Reshaping a nanobody's loops against a stress-response barrel protein

The starting design is a 116-residue nanobody that sets its three binding loops, the CDRs, against the helices and strands of a stress-response A/B barrel domain-containing protein from Betaproteobacteria. Every structure and outcome here is computed, and none has been tested in the lab.

Target: MITHVVLLKFKPGVSADSAAAREAHAAMCALPAKVPLIKAWKCGFNTTPDVSGWDYVLVSGFDSREALEAYFDHPDHLKVVALWEPISDLAFGDLDG

Starting nanobody: QVQLQESGGGLVQAGGSLRLSCVASGRSIASDEMVWFRQAPGKERKFVAAIWFWATNYAESVKGRFTISRDNAKNTVHLQMNSLKPEDTAVYYCHSRKRYSGEEYWGKGTQVTVSS

Backbone model:
């Protein structure tokens, strides 16, 4: 099991209730239905963004490193990347299970 | 198979700017770790900057002066180099690597020369 964690911070001038942020969030939440490689998925807006400075959290799970790498290349994942990239900064971390 | 071609190098005075480009062919590099390295004559190849998707990391010696970016529509990675110093003189290499499988490729390099 590989746990893949993503943190996202909105760029200056982008709010959580903007059309772009809502679209990016909806697309993120829709990924498990489109990508069978995903075995665990929890994402949403950070409940304490003032302290951490990060606005959005994803915690995800995959059966193997090969599955996680195939997820990175998946067309539906890349569509979600395209929605988040213009509105956010990205940080990430992976844990081996 | 990926082929990487750097461009944008040249001779520039200290304090000047250059923009390097690395164009990939063979497949999309959208999910690759893309890295700029540099090598001064007689020295080891050294890390400069990296990008994975849009997460970035920089060597301390270039932080605040260099910016890595990517344009997935053109299958291209850029290195914007500002406030150049003679110490930045090197051949700059583009490198791509798959995060887990370790599949990797190197460009041929582009010379950057910074005169005082």
């Amino acid at each position: 099991m590989i746990t893949h964690v993503v943190l996202l911070k909105f760029k200056p001038g982008v709010s959580a209730d903007s059309a772009a942020a809502r679209e990016a969030h909806a697309a993120m939440c829709a990924l498990p239905a489109k990508v069978p490689l995903i075995k665990a998925w929890k994402c949403g807006f950070n409940t304490t963004p003032d302290v951490s400075g990060w606005d959005y959290v994803l915690v995800s799970g995959f059966d193997s490193r090969e599955a996680l790498e195939a997820y990175f290349d998946h067309p539906d994942h890349l569509k979600v990347v395209a929605l988040w990239e213009p509105i956010s900064d990205l940080a990430f971390g992976d844990l081996d299970g | 198979q990926v082929q990487l071609q750097e461009s944008g190098g040249g001779l520039v005075q200290a304090g000047g700017s250059l923009r390097l480009s690395c164009v990939a062919s063979g497949r999309s590099i959208a999910s690759d770790e893309m890295v700029w390295f540099r090598q001064a004559p007689g020295k080891e190849r050294k890390f400069v900057a990296a990008i994975w998707f849009w997460a970035t990391n920089y060597a301390e010696s270039v932080k605040g002066r260099f910016t890595i970016s990517r344009d997935n529509a053109k299958n291209t990675v850029h290195l914007q180099m500002n406030s150049l110093k003679p110490e930045d003189t090197a051949v700059y290499y583009c490198h791509s690597r798959k995060r887990y499988s370790g599949e990797e490729y190197w460009g041929k390099g582009t010379q950057v020369t910074v005169s005082s």

Numbering runs sequentially along each chain, without an antibody scheme. The nanobody's CDR2, including W52, F53, W54 and A55, covers a largely hydrophobic target surface around F72, V81, L90 and F92. Its CDR1 and CDR3 meet the target's acidic E69, D73 and D94.

Each trial modifies the working design, the best so far. Mutated positions are always the nanobody's, and the residues they touch are the target's.

Q: What happens with S to N at position 31, W to Y at 54 and Y to W at 100? S31 touches F72 and D73, W54 lies among L8, V81, W84 and L90, and Y100 rests on the helix carrying E69 while hydrogen bonding to D94.

A: Predicted affinity decreases sharply. N31 and W100 lose F72, Y54 loses L8, and W100 lacks the tyrosine's hydrogen bonds. Any of these losses could be responsible.

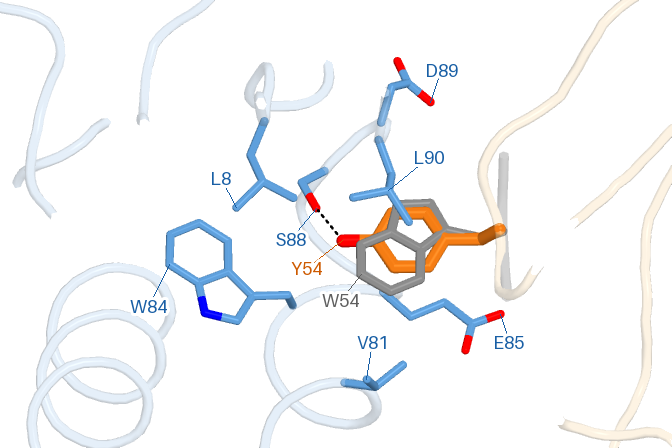
W to Y at 54 near L8, V81, W84 and L90, with the old side chain gray, the new one orange and target residues blue. The close-ups each come from a single predicted structure, whose polar contacts are dashed; a bond that most other predictions lack is treated as absent in the text.

Q: How about R to D at position 99? The arginine lies against F92, forms a salt bridge with D94 and hydrogen bonds to E69 through its backbone.

A: The mutation is predicted to be harmful. D99 finds no lasting contact, and the neighboring Y100 loses F72 and its bond to D94. An acid is probably unwelcome between E69 and D94.

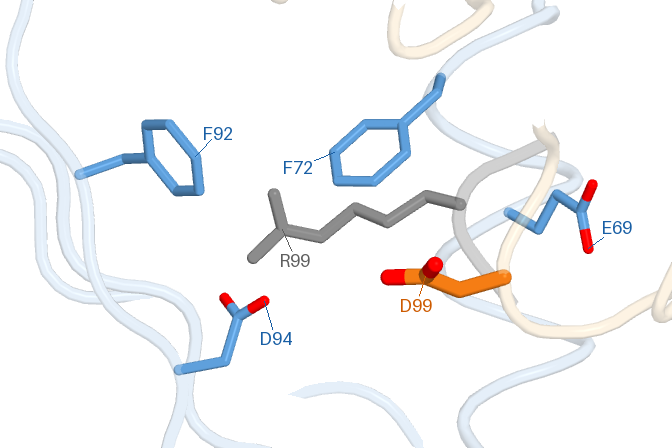
R to D at 99, with E69, F92 and D94.

Q: What about R to S at position 99 with Y to F at 100? Both original residues bond to E69 and D94.

A: This pair underperforms in silico. S99 only grazes E69, and F100 retains just R65 and E69. Without a hydroxyl, phenylalanine cannot make the side-chain bond to D94, though either mutation may contribute.

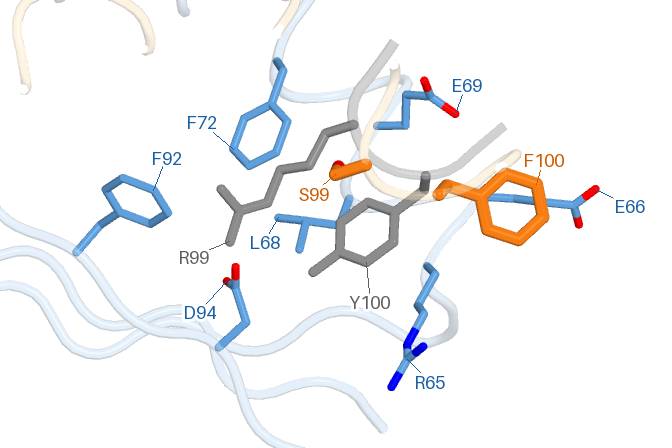
R to S at 99 and Y to F at 100, with R65, E69, F92 and D94.

Q: How does R to I at position 99 fare, replacing the arginine that spans E69, F92 and D94?

A: It is expected to be a weaker binder. I99 merely brushes E69, so in this setting it seems to give up the arginine's contacts and offer little in return.

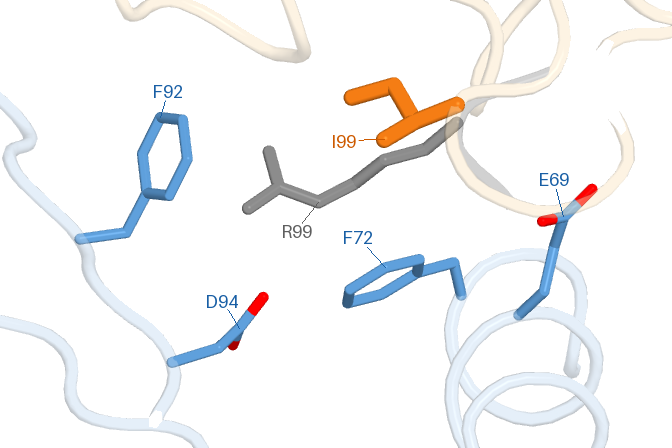
R to I at 99, with E69, F72, F92 and D94.

Q: What follows from S to R at position 31, K to R at 98 and Y to F at 100? S31 and K98 both bond to D73, and Y100 bonds to E69 and D94.

A: Predicted affinity decreases. R31 forms salt bridges with E69 and D73, but R98 loses steady contact, perhaps because the arginines compete for the same acids. F100 keeps its packing but loses its hydrogen bonds, another possible cause.

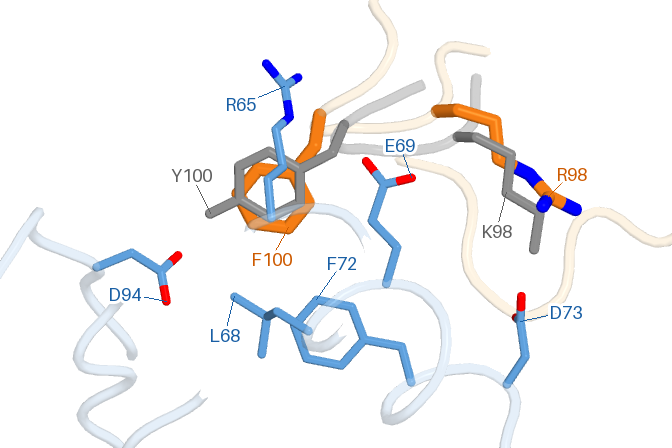
Y to F at 100 and K to R at 98, with E69, D73 and D94.

Q: What does F to G at position 53 do? The ring nestles against F72, H77 and V81.

A: It is predicted to be deleterious. Glycine makes no stable contact, and the nanobody's Y100 and S101 also lose interactions. The ring likely helps seat the whole interface.

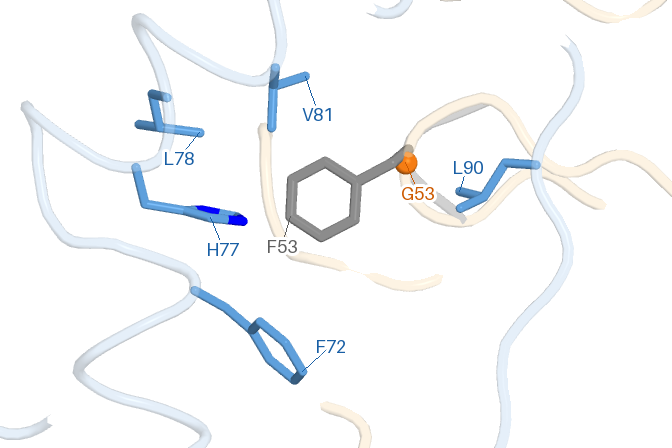
F to G at 53, with F72, H77 and V81.

Q: And A to W at position 30, where alanine only skims L78?

A: The mutation is predicted to be neutral. W30 settles against L78, while the nanobody's Y100 loses F72 and its backbone bond to E69. Gain and loss may cancel.

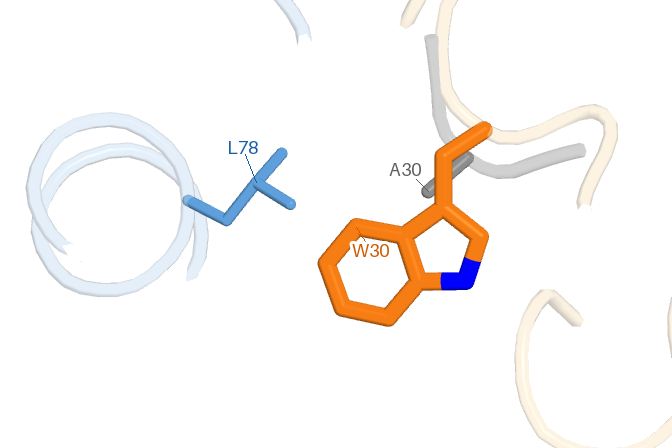
A to W at 30, beside L78.

Q: What comes of A to S at position 30, S to P at 31 and S to T at 101? The originals lie by L78, touch F72 and D73, and bond to E69, respectively.

A: Together they are predicted to be harmless, and the working design stays. P31 leans on F72 and D73 without a hydrogen bond, and T101 adds contact with E66, while the nanobody's R99 loses its salt bridge. These edge positions appear to tolerate modest substitutions.

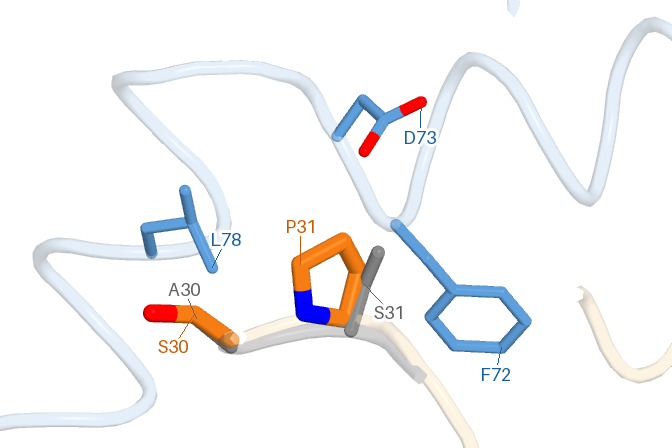
S to P at 31 and A to S at 30, with F72, D73 and L78.

Q: What about F to A at position 53, the residue resting on F72, H77 and V81?

A: Predicted affinity decreases steeply. A53 makes only a glancing contact with L90, and a methyl group presumably cannot fill the ring's space. The contacts do not explain why it fares worse than glycine.

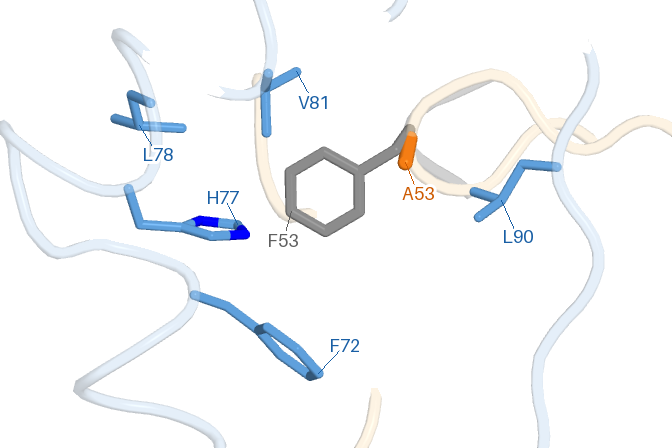
F to A at 53, with F72, H77, V81 and L90.

Q: How do W to V at position 52, W to L at 54 and K to Y at 98 fare? W52 covers H4, F72 and F92, W54 fills the pocket by W84, and K98 pairs with D73.

A: This is expected to be a much weaker binder, with no reliable placement on the target. Losing two large rings and a positive charge at once may simply remove too much.

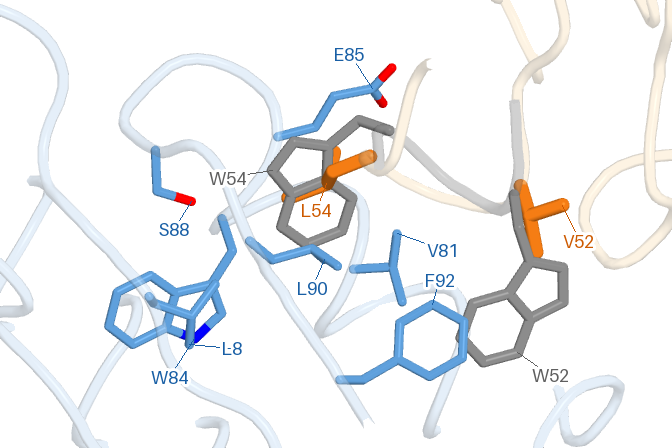
W to L at 54 and W to V at 52, with V81, W84, L90 and F92.

Q: What about W to I at position 54, A to F at 55 and R to K at 99? W54 reaches L8 and W84, A55 touches L90 and F92, and R99 pairs with D94.

A: The variant underperforms badly in silico. Its binding position is uncertain, so contacts offer no explanation, although the missing ring at 54 is a suspect.

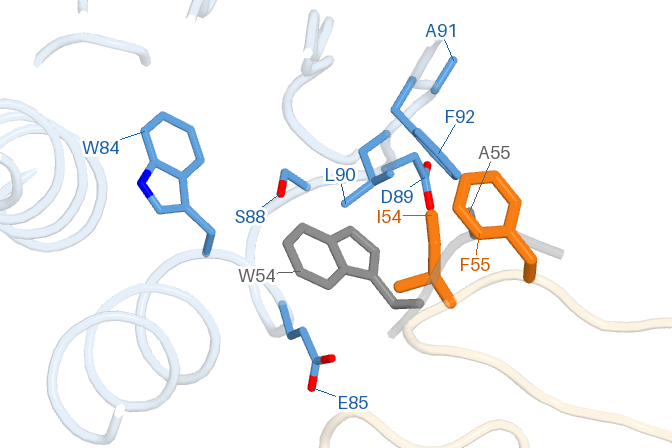
W to I at 54 and A to F at 55, with W84, L90 and F92.

Q: What results from W to F at position 52 with A to L at 55? W52 touches H4, F72 and F92, and A55 touches L90 and F92.

A: The pair is predicted to be beneficial and joins the working design. F52 gives up H4 but holds F72 and F92, while L55 keeps the alanine's partners. A smaller ring beside a larger aliphatic side chain may fit this hydrophobic patch more snugly, though their effects cannot be separated.

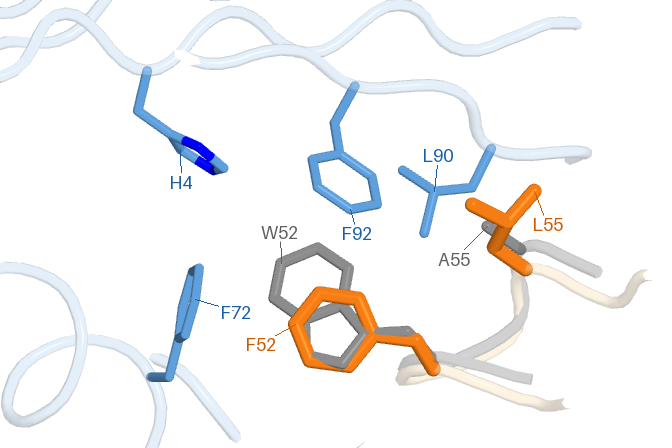
W to F at 52 and A to L at 55, with H4, F72, L90 and F92.

Q: What does R to I at position 99 do in this background? R99 still touches F92 and bonds to E69, but no longer shows a salt bridge to D94.

A: This time predicted affinity increases, and I99 is carried forward. It preserves the backbone bond and packs against both F72 and F92. The remodelled CDR2 may let it reach those rings, with no salt bridge left to sacrifice. A mutation's value can depend on its neighbors.

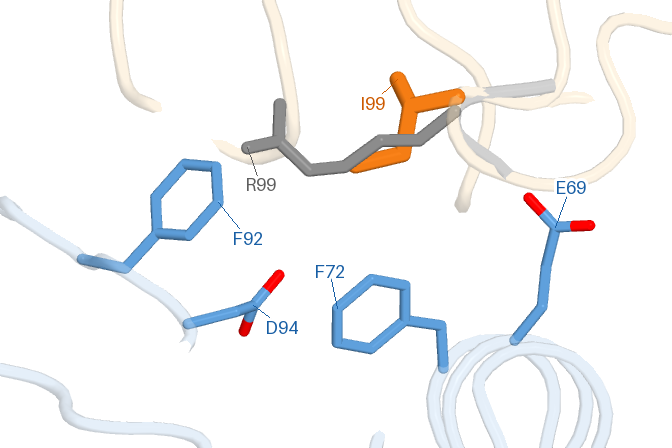
R to I at 99, with E69, F72, F92 and D94.

Q: How about S to Y at position 31, F to Y at 52 and S to D at 101? The serines bond to D73 and E69, respectively, and F52 lies on F72 and F92.

A: The set is predicted to be strongly deleterious, and no dependable complex emerges. Crowding at 31, a buried hydroxyl at 52 and an acid beside E69 are all plausible causes.

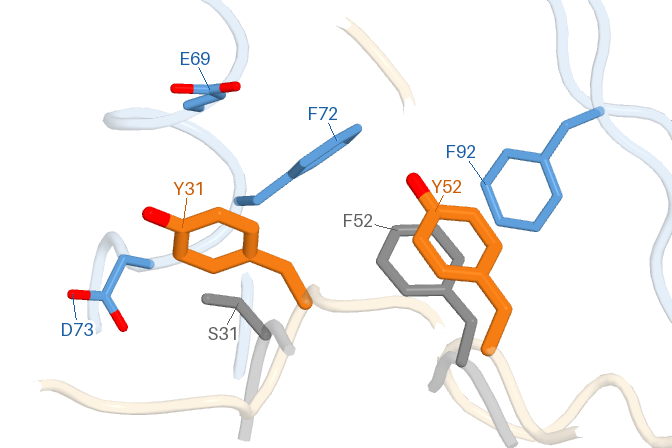
S to Y at 31 and F to Y at 52, with F72, D73 and F92.

Q: What happens with W to F at position 54, K to R at 98 and E to D at 104? W54 occupies its pocket and bonds to the backbone of S88, K98 pairs with D73, and E104 has no steady partner.

A: The combination outperforms the working design in silico and replaces it. F54 drops the hydrogen bond but keeps the pocket contacts, adding packing on S88 and D89. R98 forms salt bridges with both E69 and D73, and the nanobody's S31 gains a bond to the backbone of F72. D104 stays clear of the target. No single mutation can take the credit.

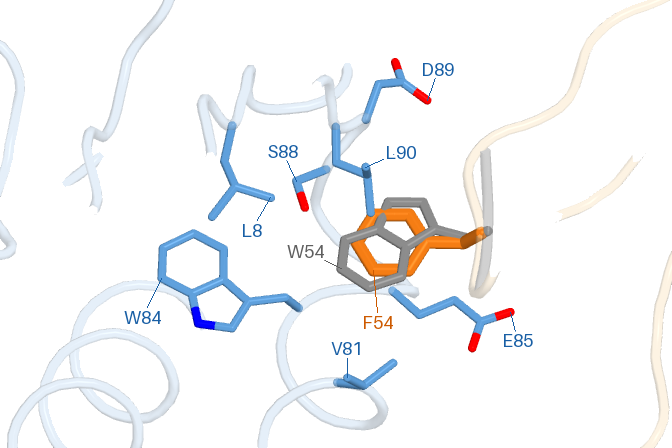
W to F at 54, with L8, V81, W84, S88, D89 and L90.

Q: What about R to E at position 98, where arginine bridges E69 and D73?

A: Predicted affinity decreases greatly. E98 sits close to the like-charged E69, and the nanobody's S31 and I99 also lose contacts. Repulsion probably replaces attraction.

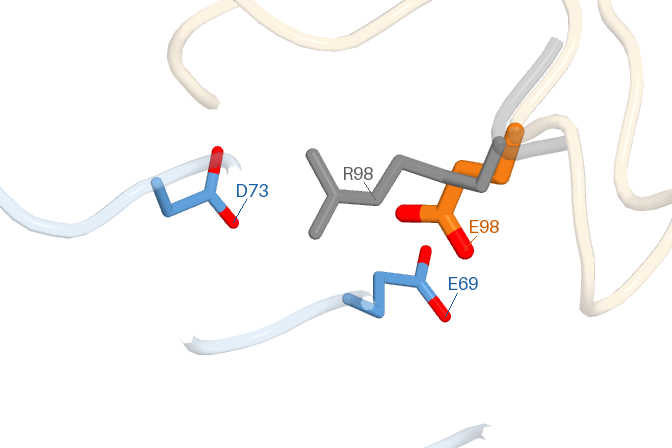
R to E at 98, with E69 and D73.

Q: How do A to F at position 30, F to P at 53 and R to Y at 98 fare? A30 grazes L78, F53 rests on F72, H77 and V81, and R98 holds E69 and D73.

A: They are predicted to be very harmful, leaving the docking uncertain. Removing both the ring at 53 and the charge at 98 is a likely reason.

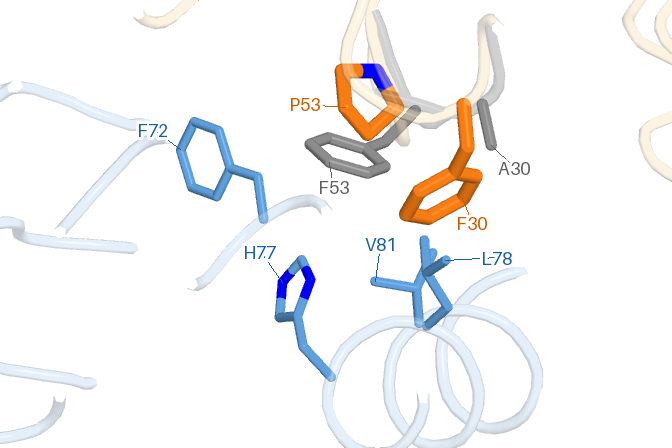
F to P at 53 and A to F at 30, laid onto the earlier design's pose, with F72, H77, L78 and V81.

Q: What does R to S at position 98 do, exchanging the partner of E69 and D73 for a small neutral residue?

A: The result is expected to be a far weaker binder, with no trustworthy binding position. Serine brings no repulsion, which suggests that the long, positive side chain itself matters.

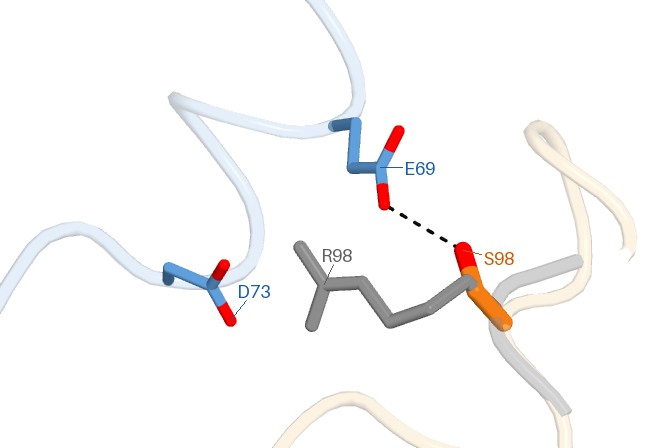
R to S at 98, with E69 and D73.

Q: And F to L at position 54? The ring touches L8, V81, W84, E85, S88, D89 and L90.

A: It underperforms by a wide margin in silico. L54 retains only E85 and L90. Hydrophobicity alone seems insufficient, and the pocket probably needs an aromatic ring's reach.

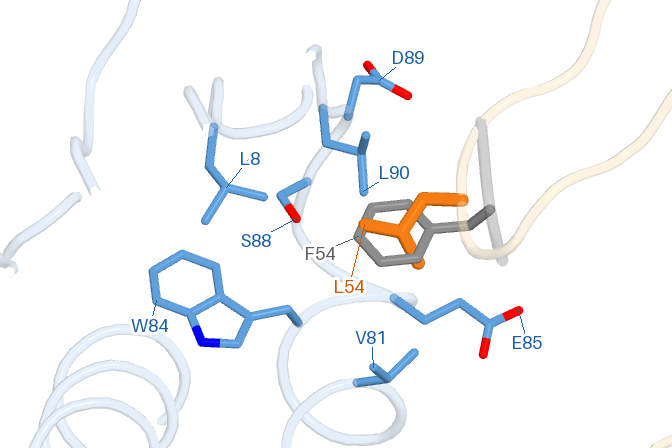
F to L at 54, with L8, V81, W84, E85 and L90.

The best design overall carries F52, F54, L55, R98, I99 and D104. It is expected to be a much stronger binder than the start, and its interface is modelled with confidence.

Final nanobody: QVQLQESGGGLVQAGGSLRLSCVASGRSIASDEMVWFRQAPGKERKFVAAIFFFLTNYAESVKGRFTISRDNAKNTVHLQMNSLKPEDTAVYYCHSRRIYSGEDYWGKGTQVTVSS

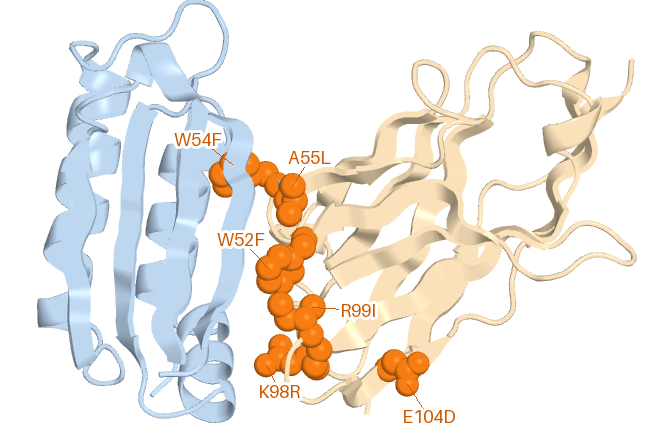
The final complex, with the target pale blue, the nanobody pale orange and side chains that differ from the start as orange spheres.

Against this target, the predictions favor a hydrophobic CDR2. Phenylalanines at 52, 53 and 54 cover the target's F72, F92, V81 and the W84 pocket, with leucine at 55 on L90 and F92. In CDR3, they favor a positive residue at 98 facing E69 and D73, isoleucine at 99 once F52 and L55 are present, and tyrosine at 100 bonding to D94. Small residues serve at 31 and 101, while 30 looks permissive. The predictions argue against shrinking 53, using a nonaromatic residue at 54, removing the charge at 98, or placing acids near E69 and D94.